Reading a Minibinder's Interface on a MarR Family Regulator

A phenylalanine on a helix of the target is the natural place to start looking at this site. Its side chain is a flat, greasy ring, and both helices of the binder that touch the target lean on it. The target is a MarR family transcriptional regulator from Burkholderiaceae, and MarR proteins are known for controlling genes by binding DNA. The binder is a small designed protein of 65 residues.

Target sequence: MTTNDSLSRFHSFMAVYEGCRASALGNALQMTPMAARALSLICAFPGMTLHELSCVLGGSQGQVIGAAFDLQHLGYVEMSEERNDDRRRVLSPIRERMFGFDGYQRLVGNLAADAGITGQLEVLLPLFQDVLTKALEELQGDAQNVQYQAQRRILARVA

Starting binder sequence: MFDFDLEGMSIDEVADIELSTYKALSSEYQSYDDDDPEKKIAKIRLEDFLIARKQNLIRYDEENQ

The predicted pose of the binder on its target:
Amino acid sequence: MTTNDSLSRFHSFMAVYEGCRASALGNALQMTPMAARALSLICAFPGMTLHELSCVLGGSQGQVIGAAFDLQHLGYVEMSEERNDDRRRVLSPIRERMFGFDGYQRLVGNLAADAGITGQLEVLLPLFQDVLTKALEELQGDAQNVQYQAQRRILARVA
Amino acid sequence: MFDFDLEGMSIDEVADIELSTYKALSSEYQSYDDDDPEKKIAKIRLEDFLIARKQNLIRYDEENQ
């Protein structure tokens, strides 16, 4: 009851935050919101595979390939071979292009620091990661669902 | 025409085809001086690829659903 209301409000806050962030980044860099969301994920998780991106970004495989192509074409991302599996491609941000481009995230981060909530967020992150990891384990069960496995690998890197 | 048969390919294989094709066409275009008539032809070929790749990805999604 109260837990469901809190989770619903948290989801609403994150949905609005991500929408605002993707729109601001897309407008600043003249790209689609899908490409902007992909760039944000690649910056947060350097070296993620193209498959991992497809599992956390959403959308079709063609849309994910299109976003990755656009990001490399614009010079924000480099695709390379994974060191131990040359059949898999990994995505890394081009560091010279990354400074100063995510103004919305920077603004929110500065306001959060001014409000003094950064330490509380650091305490909550591993607890929430544990909750989401258990949720993915329950959804996966004993199945070898490669999508859930990819999502779990990326989630483990958040906190 | 850049009508690649992508059926059955992995997401990584499709990305490789698109990026390698783009790199080759872009390099050829940039190799010509601005007043070389071959530069206009190379630009048209690059633009044709950029259009065709989007249609190829739409078809890829339909075939690999």

That phenylalanine is the target's Phe69. In the starting design, the binder's Glu18, Leu19 and Tyr22 reach it from helix 1, and Phe49, Leu50 and Arg53 reach it from helix 2. To one side, the target offers oily Leu50 and Ile65 along with Ser60, Gln61 and Gly62. To another lie Met79 and a positively charged run, Arg87, Arg88 and Arg89.

Structures and outcomes alike are computed, not measured: a change in binding here means a change in how favorably a structure prediction model rates the interface. Whether any of these proteins really binds is unknown. Each variant is compared with the parent sequence, meaning the best design so far, and it becomes the new parent only if it is predicted to do better.

Begin with Ile11Leu/Glu18Gln, both on the binder's helix 1. Ile11 packs against the target's Leu50, Gln61 and Ile65, while Glu18 lies against Phe69. Would these substitutions hurt how this binder sticks to the target?

No, they should help, by a clear predicted margin, and both are carried forward. Leu11 and Gln18 keep the same neighbors as before, though the binder's Leu19 loses its contact with Phe69. The contacts don't explain the gain; one possibility is that an uncharged Gln18 suits the greasy ring better than a charged glutamate.

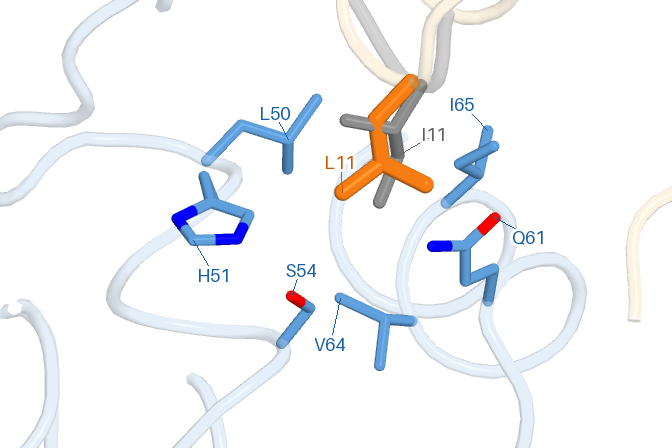
Close-up of Ile11Leu, with the old side chain in gray, the new one in orange, and target residues including Leu50, Gln61 and Ile65 in blue. The close-ups each come from a single predicted structure, whose polar contacts are dashed; the description keeps to bonds found in a majority of the models.

Next comes Leu19Met/Ile44Gln. Leu19, on helix 1, now touches only the target's Gln72. Ile44, on helix 2, has no steady contact with the target. I need a binder at least as good as the parent sequence. Does this variant clear that bar?

Yes, and it is predicted to surpass it clearly, so Met19 and Gln44 join the parent. Met19 keeps Gln72 and reaches Phe69 again, perhaps because methionine is long and flexible. Gln44 still touches nothing on the target, so its share in the gain can't be read from the contacts.

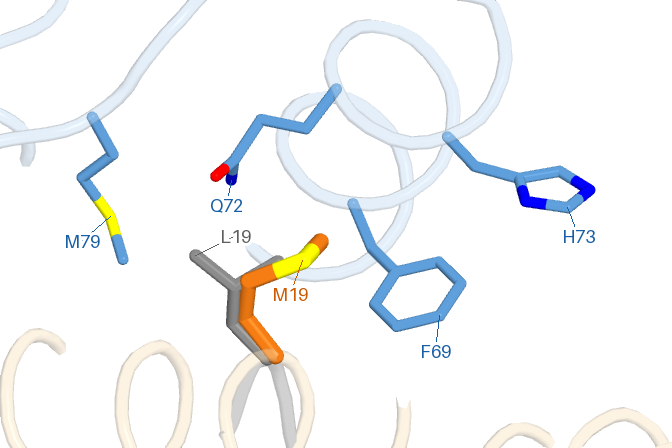
Close-up of Leu19Met beside the target's Phe69, Gln72, His73 and Met79.

Now take Asp12Tyr/Arg53Phe. On helix 1, Asp12 packs against the target's Arg88 and Arg89 and hydrogen-bonds to the backbone of Arg89. On helix 2, Arg53 lies on Phe69 and forms a salt bridge with the target's Asp70. Is the variant predicted to strengthen or weaken binding?

It is predicted to weaken it, by a large margin. The model finds no placement it trusts, so there are no new contacts to interpret. Both substitutions remove a charge that faced its opposite on the target, which probably matters.

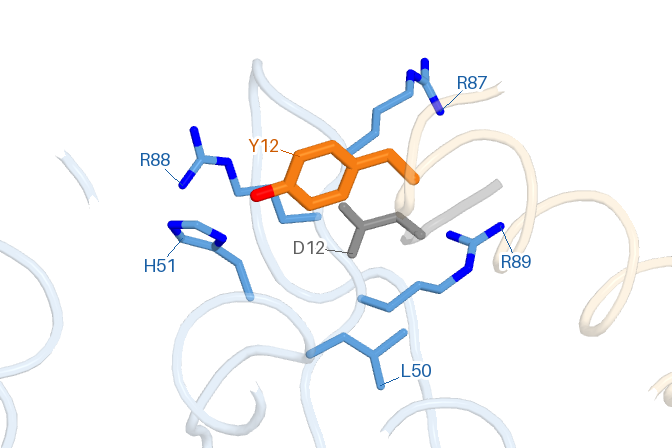
Close-up of Asp12Tyr near the target's Leu50, His51, Arg87, Arg88 and Arg89.

Ala15Val/Asp16Arg changes two neighbors on helix 1. Ala15 touches the target's Met79, and Asp16 packs on Arg89 and holds it in a salt bridge. Would this variant outcompete the parent sequence for the target?

No, plausibly it would lose, and the predicted drop is large. Val15 actually gains company, touching the target's Leu50, Ile65, Phe69, Met79 and Arg89. Arg16, however, sits near Arg89 with the same charge, and that repulsion is a likely cost. Farther along, the binder's Tyr22 no longer packs on Phe69 or His73, and Phe49 comes off Phe69.

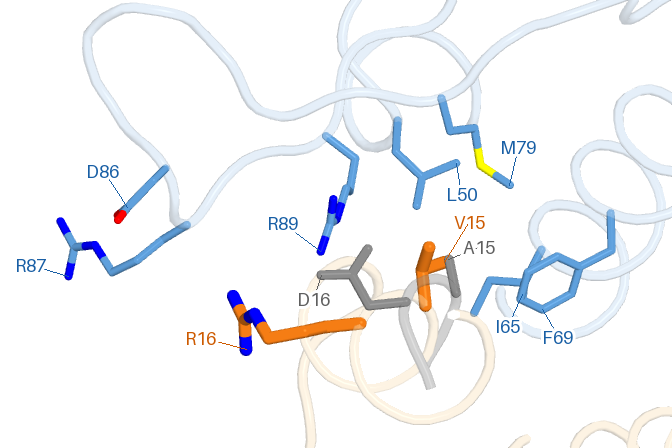
Close-up of Ala15Val/Asp16Arg near target residues including Leu50, Phe69, Met79 and Arg89.

A gentler change at the same place is Asp16Asn, here paired with Arg53Glu. Asp16 still has its salt bridge with the target's Arg89 in the parent, and Arg53 has its own with Asp70. Does Asp16Asn/Arg53Glu undermine what the parent sequence already does well?

Yes, it is predicted to undermine it badly, with no dependable pose. Asparagine is close to aspartate in size but carries no charge, and Glu53 would bring a negative charge toward the negative Asp70. Either could contribute, and the pair can't be separated.

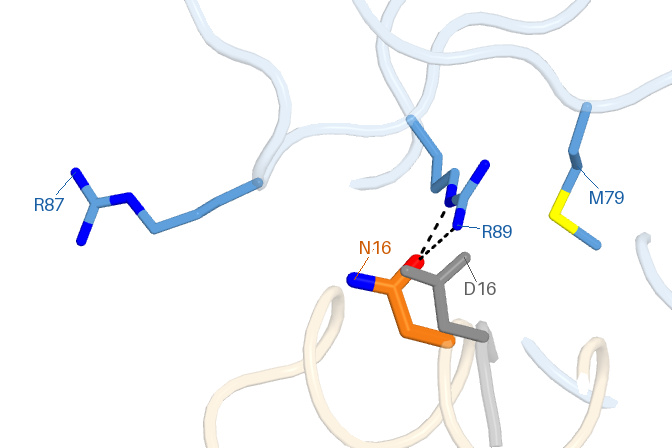
Close-up of Asp16Asn near the target's Met79, Arg87 and Arg89.

Consider Tyr22Glu/Phe49Ile. Tyr22, on helix 1, packs on the target's Phe69 and His73 and hydrogen-bonds with His73. Phe49, on helix 2, also packs on Phe69. Suppose both substitutions were present. Would this become a poorer binder of the target?

Yes, a much poorer one, by prediction. No reliable arrangement emerges. Two aromatic side chains are lost beside an aromatic target residue, which may be why.

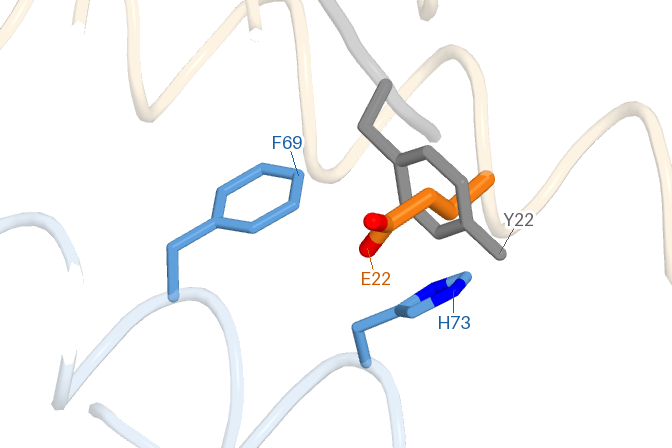
Close-up of Tyr22Glu, laid onto the parent's pose, with the target's Phe69 and His73.

Asp16Tyr/Leu57Ala returns to the salt bridge with the target's Arg89 and adds a change on helix 2, where Leu57 packs on the target's Gly62 and Ile65. Would it hurt how this binder sticks to the target?

Yes, it's predicted to hurt a great deal. Tyr16 packs on Met79 and Arg89, but being neutral it can't keep the salt bridge. Ala57, a smaller side chain, holds on to Gly62 and loses Ile65. The binder's Asp12 also moves away from Arg88 and Arg89, bonding instead to the backbone of the target's Leu50 and His51.

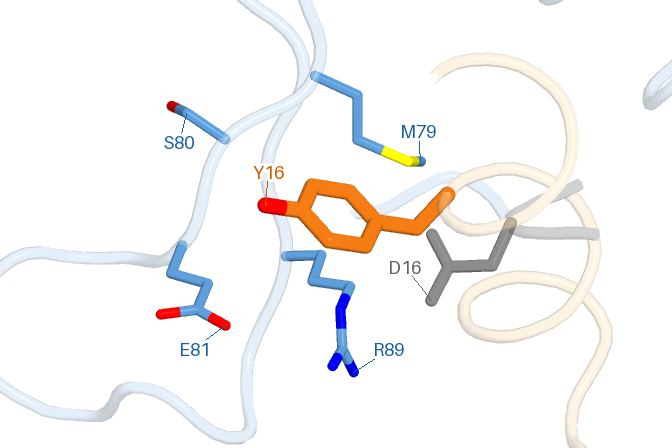
Close-up of Asp16Tyr near the target's Met79, Ser80, Glu81 and Arg89.

What if the charge stays and only the length changes? Asp12Glu does that to the residue beside the target's Arg88 and Arg89. It comes with Met19Leu, which restores the earlier leucine where Met19 touches Phe69 and Gln72. I need a binder at least as good as the parent sequence. Does this variant clear that bar?

No, it is predicted to fall far short. Glu12 makes only marginal contact with the target's His51, Arg87 and Arg89. Leu19 keeps Phe69 and Gln72 and even adds Met79. The longer acid may simply not fit where the shorter one did.

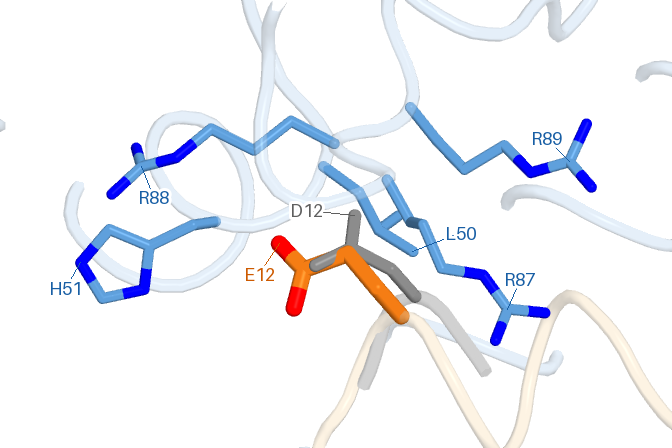
Close-up of Asp12Glu near the target's Leu50, His51, Arg87, Arg88 and Arg89.

Asp12Glu can also be paired with Leu57Gln. The first again alters the contact with the target's Arg88 and Arg89; the second alters the residue against Gly62 and Ile65. Is this variant predicted to strengthen or weaken binding?

Predicted to weaken it, and strongly. The model offers no credible pose. Glutamine is polar, so it is probably a poor partner for oily Ile65, but the longer acid at position 12 is present too.

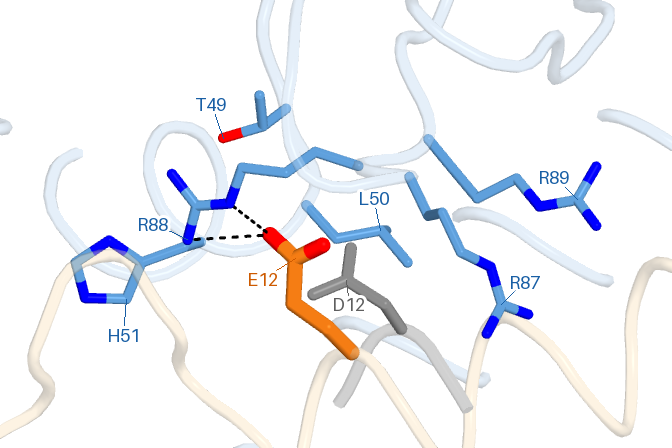
Close-up of Asp12Glu near target residues including Leu50, His51, Arg88 and Arg89.

Arg53Asn/Asp61Asn neutralizes two charges on helix 2. Arg53 pairs with the target's Asp70 and packs on Phe69. Asp61, near the far end of the helix, hydrogen-bonds with the target's Ser60 and with the backbone of Gly62. Would this variant outcompete the parent sequence?

No, plausibly it would lose, by a wide predicted margin and without a pose to rely on. Uncharged Asn53 can't form the salt bridge with Asp70, which is one likely cost. What Asn61 adds to the damage is unclear.

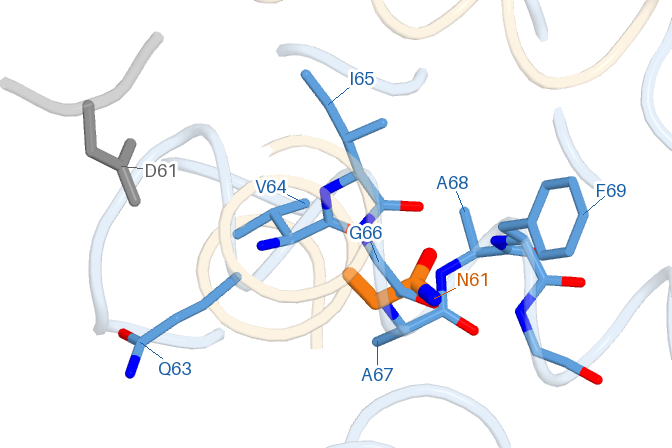
Close-up of Asp61Asn, laid onto the parent's pose, with target residues including Gln63, Ile65, Gly66 and Phe69.

Asp12Glu/Asp16Phe alters both acids of helix 1 that face the target's arginines: Asp12 beside Arg88 and Arg89, and Asp16 in its salt bridge with Arg89. Does this undermine what the parent sequence already does well?

Yes, it is predicted to undermine it, though less severely than many of the changes above. Glu12 bonds to the backbone of the target's Leu50 and His51 and packs on Leu50 and Arg89. Phe16 still packs on Arg89, but has no charge to offer it, a probable reason for the loss.

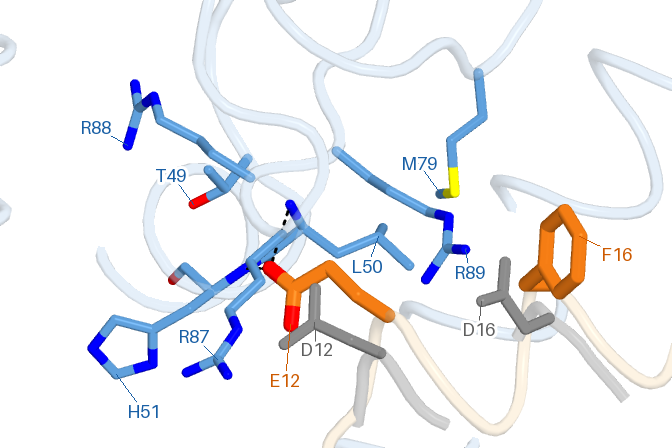
Close-up of Asp12Glu/Asp16Phe near target residues including Leu50, His51, Met79 and Arg89.

Tyr22Arg/Asp61Glu touches both helices. Tyr22 packs on the target's Phe69 and bonds with His73, and Asp61 bonds with Ser60 and the backbone of Gly62. Suppose both were present. Would this become a poorer binder of the target?

Yes, a far poorer one is expected, with no trustworthy pose. Arg22 has no aromatic ring to set against Phe69, which may count heavily. Glu61 keeps the negative charge but is longer.

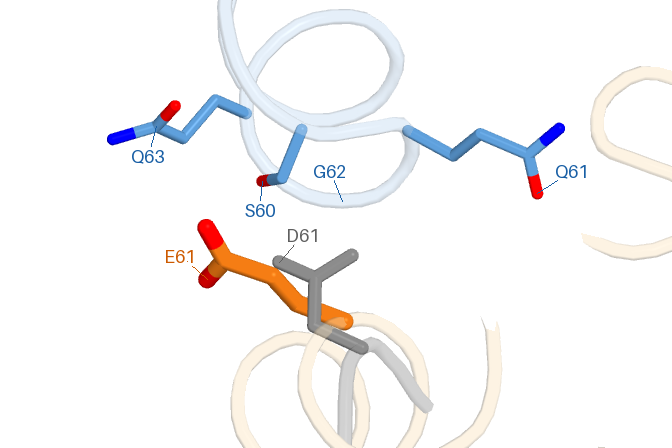
Close-up of Asp61Glu, laid onto the parent's pose, with the target's Ser60, Gln61, Gly62 and Gln63.

Arg53Glu/Asp61Tyr puts an acid where Arg53 meets the target's Asp70, and a large ring where Asp61 meets Ser60 and Gly62. Would it hurt how this binder sticks to the target?

Yes, it's predicted to hurt severely, and again no pose is convincing. Like charges at Glu53 and Asp70 would be expected to repel. Tyr61 is also bulkier and uncharged, so the blame can't be assigned to one change.

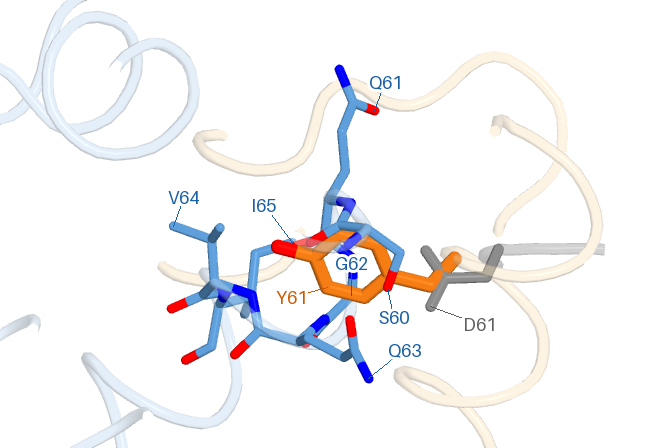
Close-up of Asp61Tyr, laid onto the parent's pose, with target residues including Ser60, Gln61, Gly62 and Ile65.

In Met19Phe/Arg53Ser, a ring replaces the methionine that touches the target's Phe69 and Gln72, and a small polar residue replaces the arginine paired with Asp70. Does this variant clear the bar of being at least as good as the parent sequence?

No, the prediction is that it falls short, though not drastically. Phe19 keeps its old contacts and adds the target's Ala68 and Met79. Ser53 still touches Phe69 but loses Asp70, and the missing salt bridge probably outweighs the extra packing.

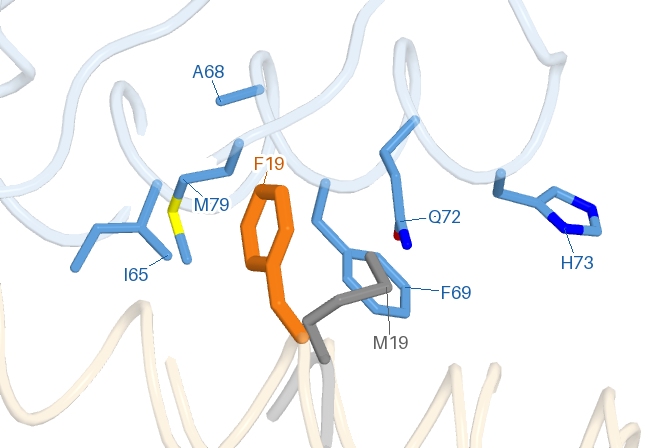
Close-up of Met19Phe near target residues including Ala68, Phe69, Gln72 and Met79.

Asp12Glu/Asp61Glu lengthens two acids and keeps both charges. Asp12 serves the target's Arg88 and Arg89; Asp61 serves Ser60 and Gly62. Is this predicted to strengthen or weaken binding?

Predicted to weaken it greatly, with no firm pose. Since the charge is unchanged at both positions, the extra length is the likely problem, at one or both.

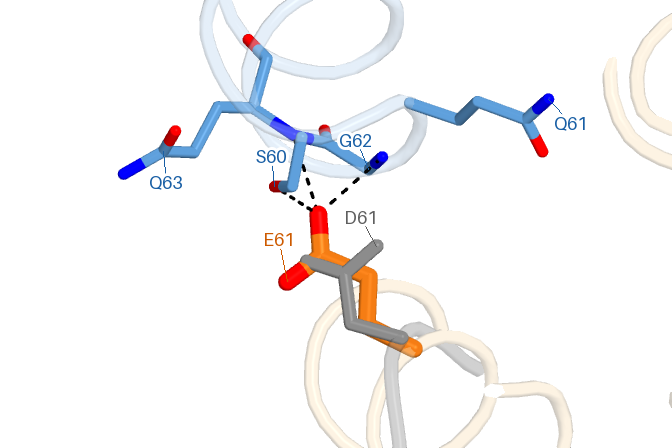
Close-up of Asp61Glu near the target's Ser60, Gln61, Gly62 and Gln63.

Tyr22Leu/Leu57Asp keeps position 22 oily but removes its ring and hydroxyl, which served the target's Phe69 and His73. It also places a charge where Leu57 packs on Gly62 and Ile65. Would this variant outcompete the parent sequence?

No, plausibly it would lose heavily, and the model can't settle on a pose. A charged Asp57 is probably unwelcome against oily Ile65, while Leu22 can't hydrogen-bond through its side chain as tyrosine can.

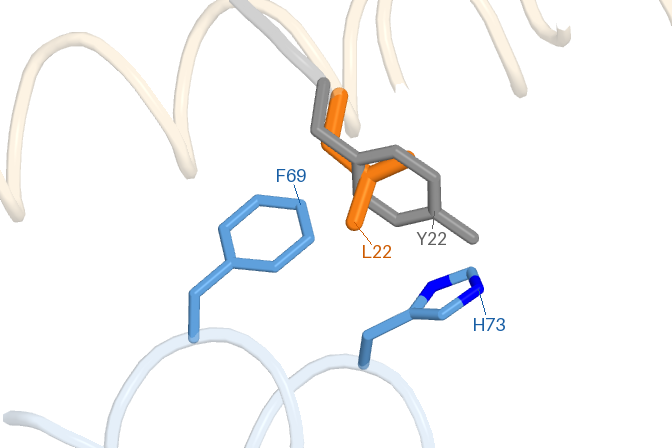
Close-up of Tyr22Leu near the target's Phe69 and His73.

Finally, Met19His/Leu50Ile alters two residues that both lie on the target's Phe69, one from each helix; Met19 touches Gln72 as well. Does this undermine what the parent sequence already does well?

Yes, and the predicted loss is large. His19 hydrogen-bonds with Gln72 and packs on Met79 and Arg89, while the binder's Ile50 moves to His73. Neither still touches Phe69, a plausible cause. The binder's Asp12 also loses Arg89.

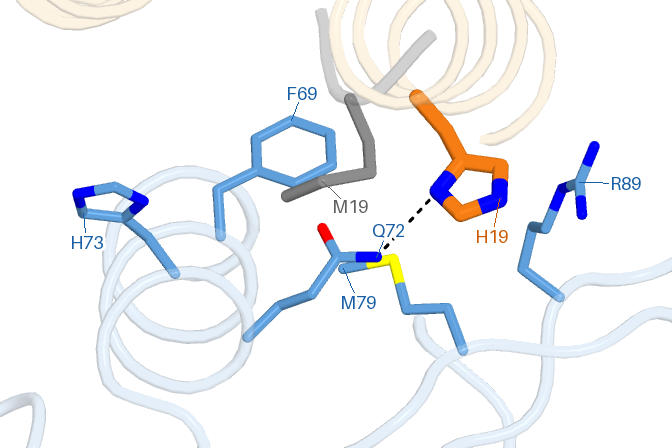
Close-up of Met19His near the target's Phe69, Gln72, His73, Met79 and Arg89.

The best design overall is therefore the parent that has stood since Leu19Met/Ile44Gln. It differs from the start by Ile11Leu, Glu18Gln, Leu19Met and Ile44Gln, and is predicted to bind far better than the starting design, with a confidently modelled interface.

Final binder sequence: MFDFDLEGMSLDEVADIQMSTYKALSSEYQSYDDDDPEKKIAKQRLEDFLIARKQNLIRYDEENQ

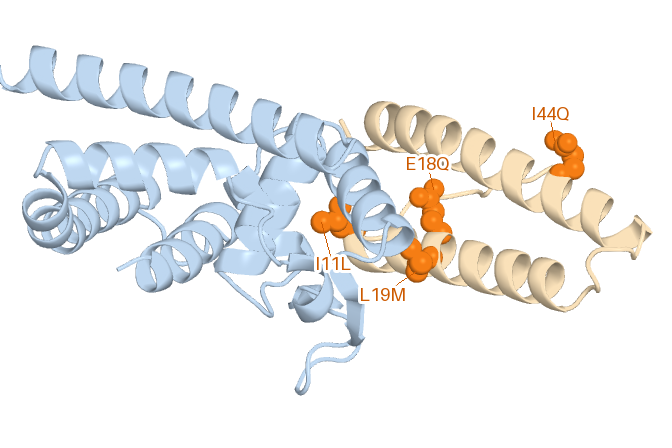
The whole final complex, with the target in pale blue, the binder in pale orange, and side chains that differ from the start as orange spheres.

What does this target want from a binder? Every variant here carries two substitutions, so these lessons are what the predictions favor, not proof about single residues.

Around the target's Phe69, they favor greasy and aromatic side chains. Tyr22 should stay a tyrosine, since glutamate, arginine and leucine all appear in losing variants. Position 19 seems to suit methionine; leucine, phenylalanine and histidine each lost in company with another change. Phe49 and Leu50 are best kept, though each was tested only once. Uncharged Gln18 sits in the winning design.

Facing the target's arginines, the predictions favor aspartate at both 12 and 16. At 16, every replacement lacked the negative charge and lost. At 12, even glutamate lost each time, so length seems to matter as well as charge.

On helix 2, Arg53 answers the target's Asp70, and no neutral or acidic replacement held up. Leu57, against Ile65, should stay oily and full-sized. Asp61, beside Ser60 and Gly62, tolerated neither a lost charge nor a longer acid in the pairs tried.

Avoid, then, placing like charges together, putting polar groups against the oily patch, or counting new contacts as gains in themselves: several losing variants made fresh ones while giving up a salt bridge or their hold on Phe69.